Designing a minibinder against a bacterial STAS/SEC14 domain-containing protein

The target is a STAS/SEC14 domain-containing protein from bacteria; the sequence shown may be one domain of it. The binder is a 76-residue minibinder. Every structure and effect described here comes from a structural model and is likely but unverified.

Target sequence: MNTLKIKSHIYTSESDDNLYFVIAIFVDEEAIADFDSYATCLAQLKQSVTSAGTYFILTCSCGVFECAGIYQGIRVVHHAKTIEWIIHQPQPHRVFIFDADDYKEAVNYGIDQIK

Starting design: NRLREELLRALPELSPHTRRIVRRLIRHGSEEAYELARRIVNAYREVEGPELDDRIFEIAMEYRDSPSLRRVFRIR

The two are predicted to dock like this:
Amino acid sequence: MNTLKIKSHIYTSESDDNLYFVIAIFVDEEAIADFDSYATCLAQLKQSVTSAGTYFILTCSCGVFECAGIYQGIRVVHHAKTIEWIIHQPQPHRVFIFDADDYKEAVNYGIDQIK
Amino acid sequence: NRLREELLRALPELSPHTRRIVRRLIRHGSEEAYELARRIVNAYREVEGPELDDRIFEIAMEYRDSPSLRRVFRIR
């Protein structure tokens, strides 16, 4: 099973001269999307805990869903004890499988970082 | 400036990620930027493994409302 971690992260953008406080998504200790192009939507992550669906967990870094042409979202599938992610954007296509309890804990931790 | 030169000498020992953060702060050049950069370098030397990223974030958050540094920091 894959390990999900959602946490605050500081990063420098190559496109401008700023330091960014971001919420980063790591799967198996690797960022799933570059921070210059994509941002994390915690509201979509929160909804994905309670029901299966397609969620815009990664959005344009400007904070608008459609800004970077992101229109597929991440497909989130609920099984008895696991939650599955099917990612078509960004490339490459990836499938991750998380323990359902660990998923809930990771998402809740990420949401608490903002407060 | 002794602190600036100390920071420049520390750059090669840093990971690419941490080096970019410290270099950006050196370029900003305020006294607070140098203080923050020094604390990040010290954290790099004291903390090993995955906890380093969390520690750097904690340190940087102490400065998020700094009048001199607030133009450098963005929330995304």

The starting design sits against two neighboring target strands, one running through Lys7 to Tyr11 and the other through Leu19 to Ile23, and against the loops beside them. Three parts of the binder make the contacts. In helix 2, Ile21 and Leu25 pack on target Leu19, the side chain of His17 hydrogen-bonds to the backbone of Ile10, and Arg24 and Arg27 form salt bridges with Asp17. In helix 4, Asp53 and Asp54 form salt bridges with Lys7, while Phe57, Ala60 and Met61 pack around Phe21. The C-terminal segment, Val72 to Arg76, runs beside the second strand: its backbone hydrogen-bonds to the backbones of Leu19 and Phe21, and the side chain of Arg76 reaches Tyr20, Val22 and Asp36. Each variant below changes one or two residues of the current lead, the best design so far.

1. Isoleucine in place of Ala60, together with serine in place of Arg74, is predicted to be harmful. In the starting design, Ala60 packs on target Phe21 from helix 4, and Arg74 lies along Asn18 and Tyr20 while its backbone pairs with Leu19 and Phe21. The model settles on no reliable placement for the variant, so its new contacts can't be read. Isoleucine is much bulkier than alanine and may crowd the helix against Phe21. The two substitutions can't be separated, and the starting design remains the current lead.

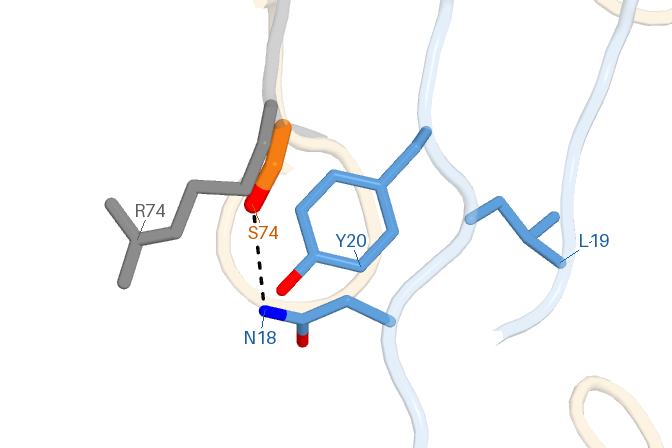
Close-up of serine in place of Arg74, with target residues Asn18, Leu19 and Tyr20; the old side chain is gray, the new one orange and the target's residues blue. Dashes in these pictures mark polar contacts in a single prediction; the text goes by what most predictions agree on, which may be fewer bonds.

2. With tyrosine in place of both Ile56 and Phe57, the variant is predicted to be harmful. Ile56 makes only slight contact with target Ile10, and Tyr56 packs on it more fully. Tyr57 keeps Ser8 and Phe21 and reaches Val22 and Ile23, but gives up His9. Elsewhere, binder His17 loses both its hydrogen bond to the backbone of Ile10 and its packing on Tyr11, and Asp53 loses its salt bridge with Lys7. Two large aromatic side chains side by side probably push helix 4 out of its earlier fit. The lead is unchanged.

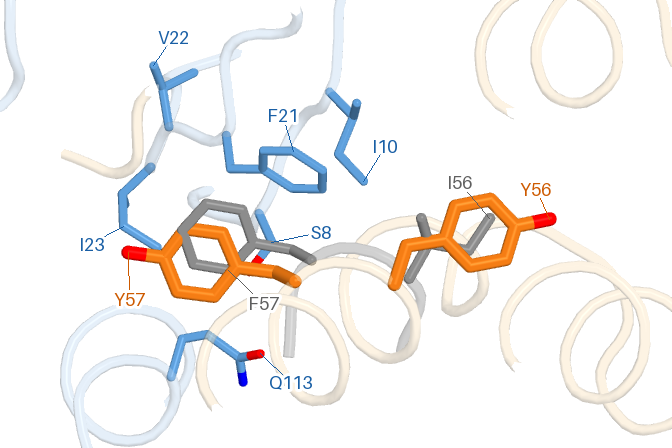
Close-up of tyrosine in place of Phe57 and Ile56, with the old binder laid onto the new pose and target residues Ser8, Ile10, Phe21, Val22, Ile23 and Gln113.

3. Isoleucine replaces both Asp54 and Phe73 in this variant, a pair predicted to be strongly harmful. Asp54 holds target Lys7 through a salt bridge, and Phe73 packs on Leu19 and Phe21 from the C-terminal strand. No dependable pose emerges for the variant. A hydrophobic isoleucine at 54 offers Lys7 no polar partner, which may be part of the problem, though the loss of the aromatic ring at 73 could matter as much. The current lead stays as it was.

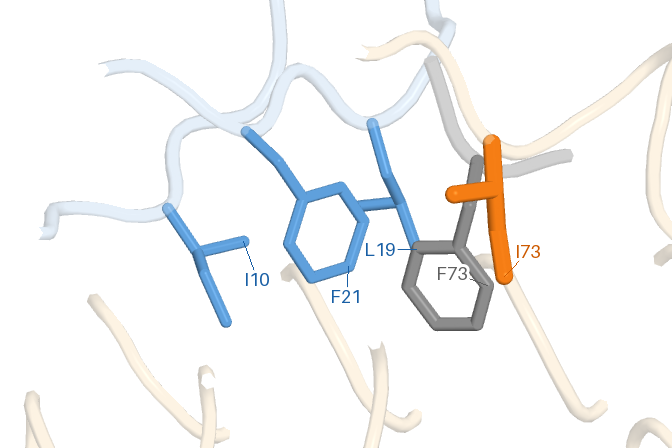
Close-up of isoleucine in place of Phe73, with target residues Ile10, Leu19 and Phe21.

4. Histidine in place of Asp53 and arginine in place of Ile75 are together predicted to be strongly harmful. Asp53 does double duty in the lead, pairing with the charge of target Lys7 and hydrogen-bonding to His9, while Ile75 packs on Phe21. The model can't place the variant with any certainty. Histidine lacks the negative charge that answers Lys7, a likely cost, but arginine next to the hydrophobic Phe21 may share the blame. Neither substitution is kept.

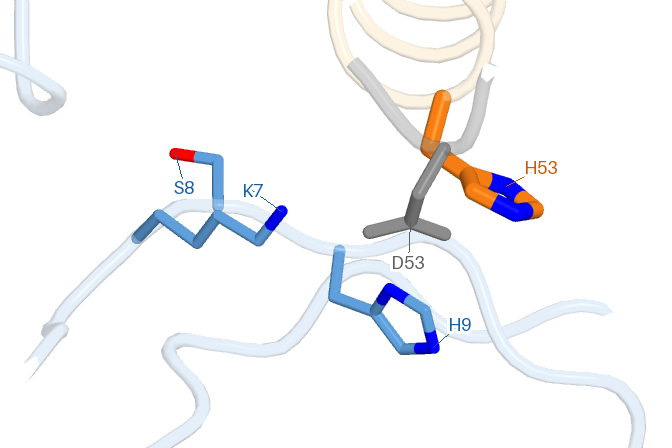
Close-up of histidine in place of Asp53, with target residues Lys7, Ser8 and His9.

5. The next variant carries aspartate in place of Arg20 and glutamate in place of Val72, and is predicted to be harmless, about level with the current lead. Asp20 still packs on target Thr12. Glu72 keeps its backbone hydrogen bond to Leu19 but loses the side-chain packing there. Nearby, Arg24 trades its salt bridge and hydrogen bond at Asp17 for hydrogen bonds to the backbones of Ser13 and Asp16. These exchanged contacts may roughly offset the losses. With no gain, the lead is retained.

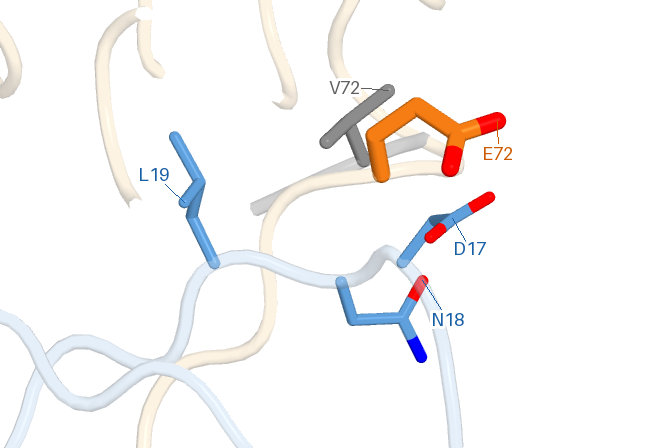
Close-up of glutamate in place of Val72, with target residues Asp17, Asn18 and Leu19.

6. Asparagine in place of Arg24, paired with phenylalanine in place of Asp54, is predicted to be strongly harmful. Arg24 packs on target Asp17 and Leu19 and also bonds to Asp17 through its charge and a hydrogen bond; Asp54 pairs with Lys7. The variant has no pose worth reading in detail. Asparagine is shorter and uncharged, so it probably can't replace what arginine does at Asp17. Which substitution costs more remains open, and the lead does not change.

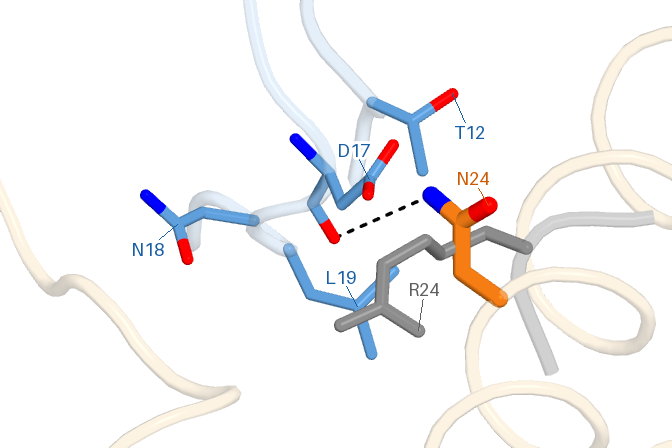
Close-up of asparagine in place of Arg24, with target residues Thr12, Asp17, Asn18 and Leu19.

7. Tyrosine in place of Phe57, made alone, is predicted to be helpful. Phe57 packs on target Ser8, His9 and Phe21; Tyr57 keeps all three and adds Ile10. The ring is preserved and extended by a polar hydroxyl, which plausibly suits a patch that mixes polar and hydrophobic residues. Because nothing else changes, the effect belongs to this substitution. Tyr57 is carried forward in the new current lead.

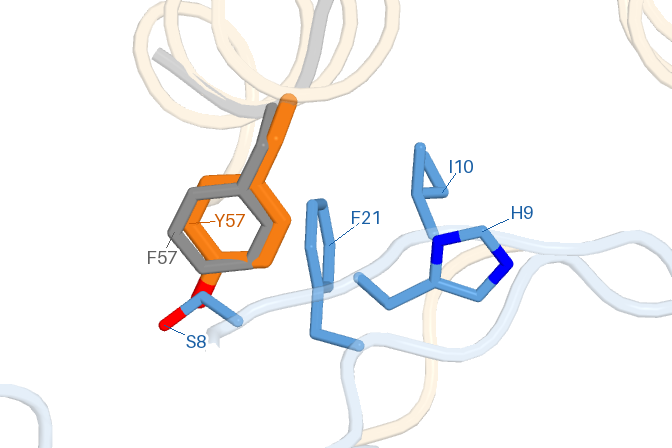
Close-up of tyrosine in place of Phe57, with target residues Ser8, His9, Ile10 and Phe21.

8. Asparagine in place of Asp53, combined with valine in place of Ala60, is predicted to be strongly harmful. Asp53 makes the salt bridge with target Lys7 and the hydrogen bond to His9, and Ala60 packs on Phe21. The variant's placement is too uncertain to show what takes over. Asparagine is close to aspartate in size but has no charge, so losing the attraction to Lys7 is a reasonable suspect, with the added bulk at 60 another. The lead keeps Asp53 and Ala60.

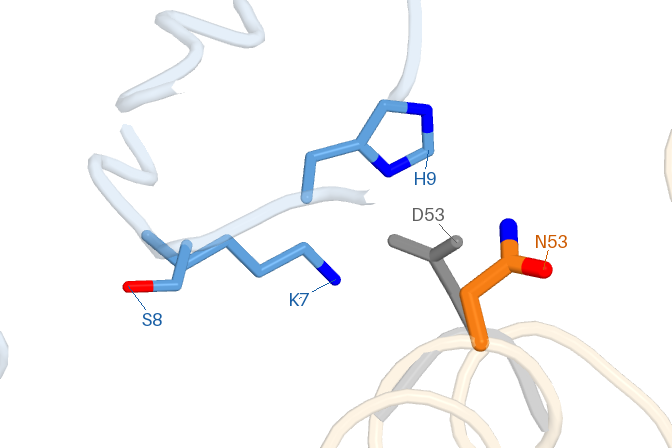
Close-up of asparagine in place of Asp53, with target residues Lys7, Ser8 and His9.

9. Glutamine in place of Asp54 and leucine in place of Ile75 make a variant predicted to be harmful. Gln54 leaves target Lys7 and hydrogen-bonds instead to Tyr109 and Gln113. Leu75 packs on Phe21 just as Ile75 does. Binder Arg20 also loses its packing on Glu14. These changes do not clearly explain the result, since new hydrogen bonds replace the lost salt bridge. The current lead stands.

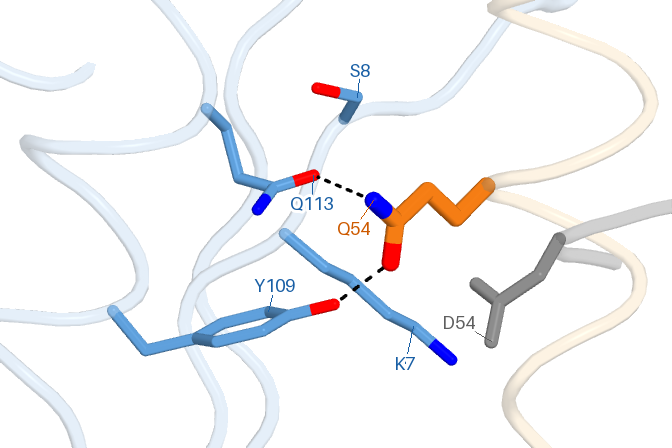
Close-up of glutamine in place of Asp54, with target residues Lys7, Ser8, Tyr109 and Gln113.

10. Isoleucine in place of Asp53, alongside leucine in place of Arg71, is predicted to be strongly harmful. Asp53 contacts target Lys7 and His9 as before, whereas Arg71 only grazes Asn18. The model gives no trustworthy pose. Isoleucine can neither pair with the charge of Lys7 nor hydrogen-bond to His9 through its side chain, which probably hurts, although the contribution of Leu71 is unknown. Both substitutions are dropped.

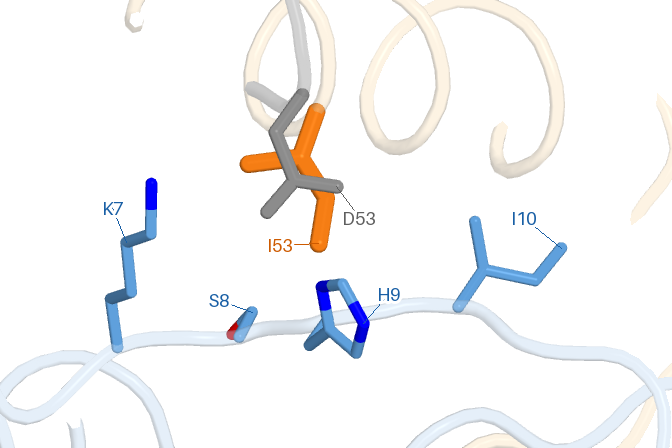
Close-up of isoleucine in place of Asp53, with the variant laid onto the earlier design's pose and target residues Lys7, Ser8, His9 and Ile10.

11. Tryptophan in place of Ile21 and valine in place of Arg76 are predicted to be strongly harmful as a pair. Ile21 packs on target Ile10 and Leu19. Arg76 is among the busiest residues in the lead: its side chain hydrogen-bonds to Tyr11, Tyr20 and the backbone of Phe35, and forms a salt bridge with Asp36. The variant can't be positioned reliably. Valine has no charge or polar group to offer these partners, a likely loss, while the much larger tryptophan may also fit poorly. The lead is untouched.

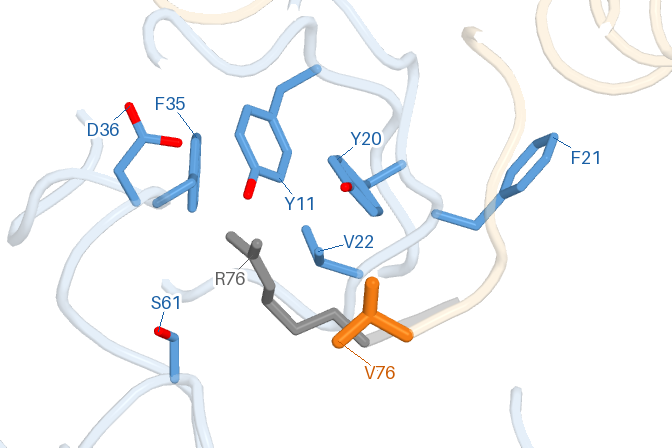
Close-up of valine in place of Arg76, with target residues Tyr11, Tyr20, Phe21, Val22, Phe35, Asp36 and Ser61.

12. Threonine in place of Asp54, with methionine in place of Val72, is predicted to be helpful. Thr54 gives up the salt bridge with target Lys7 and hydrogen-bonds to Gln113. Met72 keeps both the backbone hydrogen bond to Leu19 and the packing on it. Arg24 shifts to Thr12 and the backbones of Ser13 and Asp16, while His17 loses Tyr11. Methionine is a larger hydrophobic side chain than valine and may suit Leu19 well, but the gain can't be assigned to either substitution. Thr54 and Met72 join Tyr57 in the current lead.

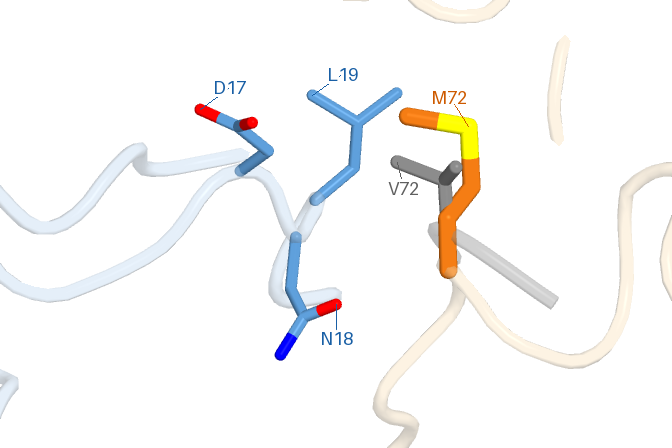
Close-up of methionine in place of Val72, with target residues Asp17, Asn18 and Leu19.

13. Aspartate in place of Ser15 and threonine in place of Tyr57 are together predicted to be helpful. Residue 15 has no steady contact with the target before or after. Thr57 keeps target Ser8, His9 and Ile10, loses Phe21, and gains a side-chain hydrogen bond to the backbone of Ile10. That bond may make up for the smaller surface. His17 also returns to Tyr11, and Arg24 to the backbone of Asp17. The share due to Asp15 is unknown. The current lead now carries Asp15, Thr54, Thr57 and Met72.

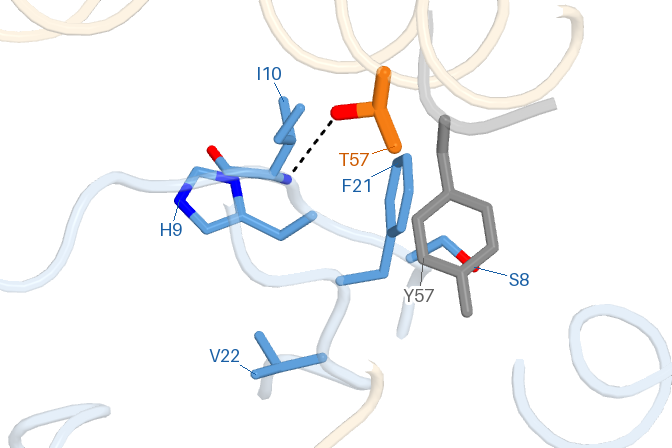
Close-up of threonine in place of Tyr57, with target residues Ser8, His9, Ile10, Phe21 and Val22.

14. Serine in place of Arg20, together with glutamine in place of Thr57, is predicted to be harmful. Ser20 still packs on target Thr12 but loses arginine's hydrogen bonds to Thr12 and to the backbone of Ser13. Gln57 touches only Ser8, giving up His9 and Ile10. Farther off, His17 loses Tyr11 and Pro50 loses Glu29. Serine is probably too short to reach what Arg20 reaches, though the lost contacts at 57 could weigh equally. The lead holds.

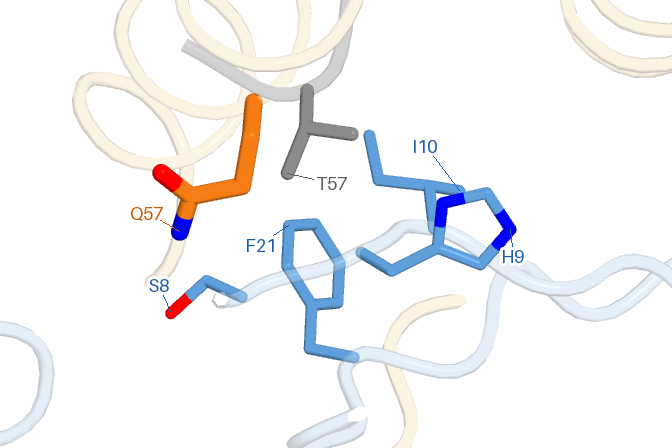
Close-up of glutamine in place of Thr57, with target residues Ser8, His9, Ile10 and Phe21.

15. Leucine in place of His17 and tryptophan in place of Arg24 give a variant predicted to be strongly harmful. Leu17 has no steady contact, where His17 hydrogen-bonds to the backbone of target Ile10 and packs on Tyr11. Trp24 keeps Leu19 but loses Asp17. The whole binder shifts, and Asp53 loses its salt bridge with Lys7. Two polar side chains give way to hydrophobic ones, which likely removes hydrogen bonds that help hold helix 2 in place. Neither change is adopted.

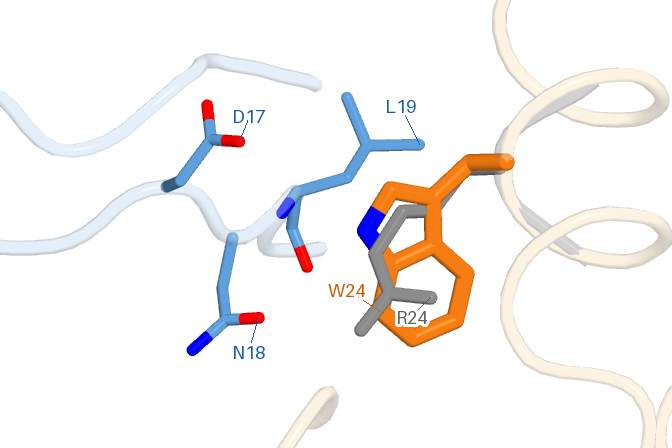
Close-up of tryptophan in place of Arg24, with the old binder laid onto the new pose and target residues Asp17, Asn18 and Leu19.

16. Lysine in place of Arg24, with glutamate in place of Met72, is predicted to be harmful. Lys24 packs on target Leu19 but no longer touches Asp17, despite keeping its positive charge. Glu72 retains the backbone hydrogen bond to Leu19 and loses the packing, and Leu25 drops away from Leu19 too. A charged glutamate is a poor match for hydrophobic Leu19, a plausible part of the cost. The lead keeps Arg24 and Met72.

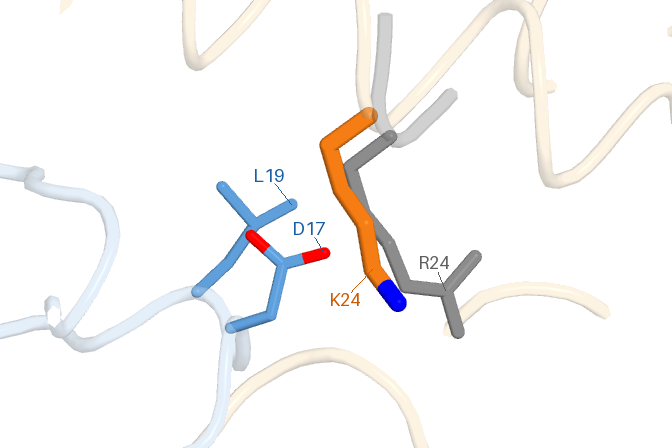
Close-up of lysine in place of Arg24, with target residues Asp17 and Leu19.

17. Proline in place of Ala60 and lysine in place of Arg71 are predicted to be strongly harmful together. Ala60 packs on target Phe21 from within helix 4, and Arg71 sits at the edge, close to Asn18 but hardly engaged. The variant yields no pose that can be relied on. Proline tends to break or kink helices, so it probably disturbs the helix that carries Asp53 and Thr57. Lys71 preserves the charge, but its effect isn't isolated. The lead is not replaced.

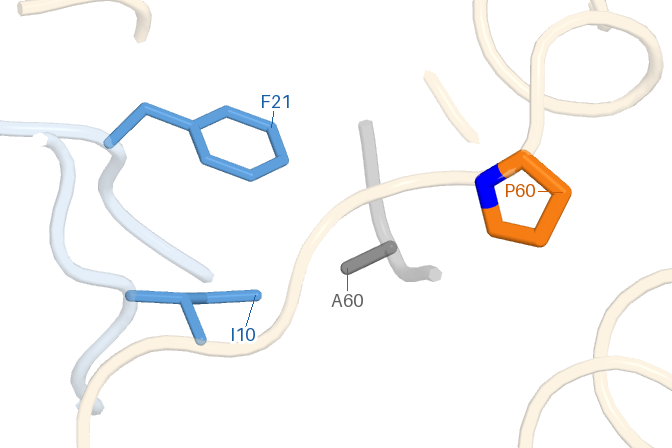
Close-up of proline in place of Ala60, with the variant laid onto the earlier design's pose and target residues Ile10 and Phe21.

18. Glutamine in place of His28, a lone substitution, is predicted to be harmless. Neither side chain has a steady contact with the target, which fits the lack of effect. Arg24 does move, exchanging the backbone of target Asp17 for Thr12 and the backbones of Ser13 and Asp16, without a clear change in predicted binding. As the variant is no better, the lead keeps His28.

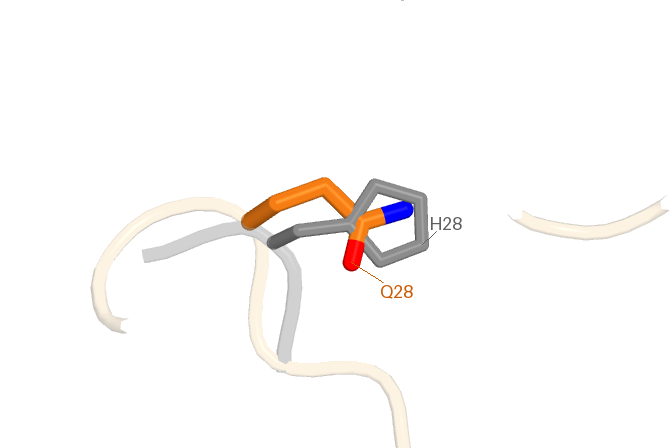
Close-up of glutamine in place of His28, with no target residue close enough to be drawn.

The best design overall is therefore the lead from variant 13. It differs from the starting design by Asp15, Thr54, Thr57 and Met72, and its predicted improvement over that design is large.

Final design: NRLREELLRALPELDPHTRRIVRRLIRHGSEEAYELARRIVNAYREVEGPELDTRITEIAMEYRDSPSLRRMFRIR

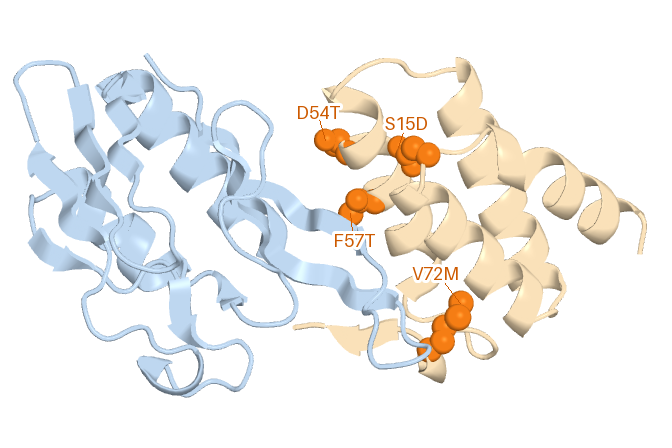
The whole final complex, with the target pale blue, the binder pale orange, and the side chains that differ from the start shown as orange spheres.

What the predictions favor on this target is a binder that pairs with the Leu19 to Phe21 strand through its own backbone and surrounds that pairing with well-matched side chains. Position 53 is best left as aspartate, facing Lys7 and His9: histidine, asparagine and isoleucine all appear in strongly harmful variants, though always with a partner. Position 54 tolerates loss of the charge, since threonine is part of a helpful pair, while isoleucine, phenylalanine and glutamine appear only in harmful ones. At position 57, tyrosine helps on its own and threonine helps alongside Asp15; both reach Ile10, which glutamine does not.

Position 60 favors small alanine against Phe21, as isoleucine, valine and proline all occur in harmful pairs. Position 24 favors arginine beside Asp17 and Leu19, since asparagine, tryptophan and lysine do no better in their pairs. Position 72 favors a hydrophobic side chain on Leu19, preferably methionine; glutamate is harmless in one pair and harmful in another. Arg76, Phe73, Ile21 and His17 also look worth keeping, but each was changed only once and never alone. The things to avoid are extra bulk against Phe21, hydrophobic side chains facing Lys7, and the loss of polar groups near Asp17 and Asp36. Position 28, which lies away from the target, looks free to vary.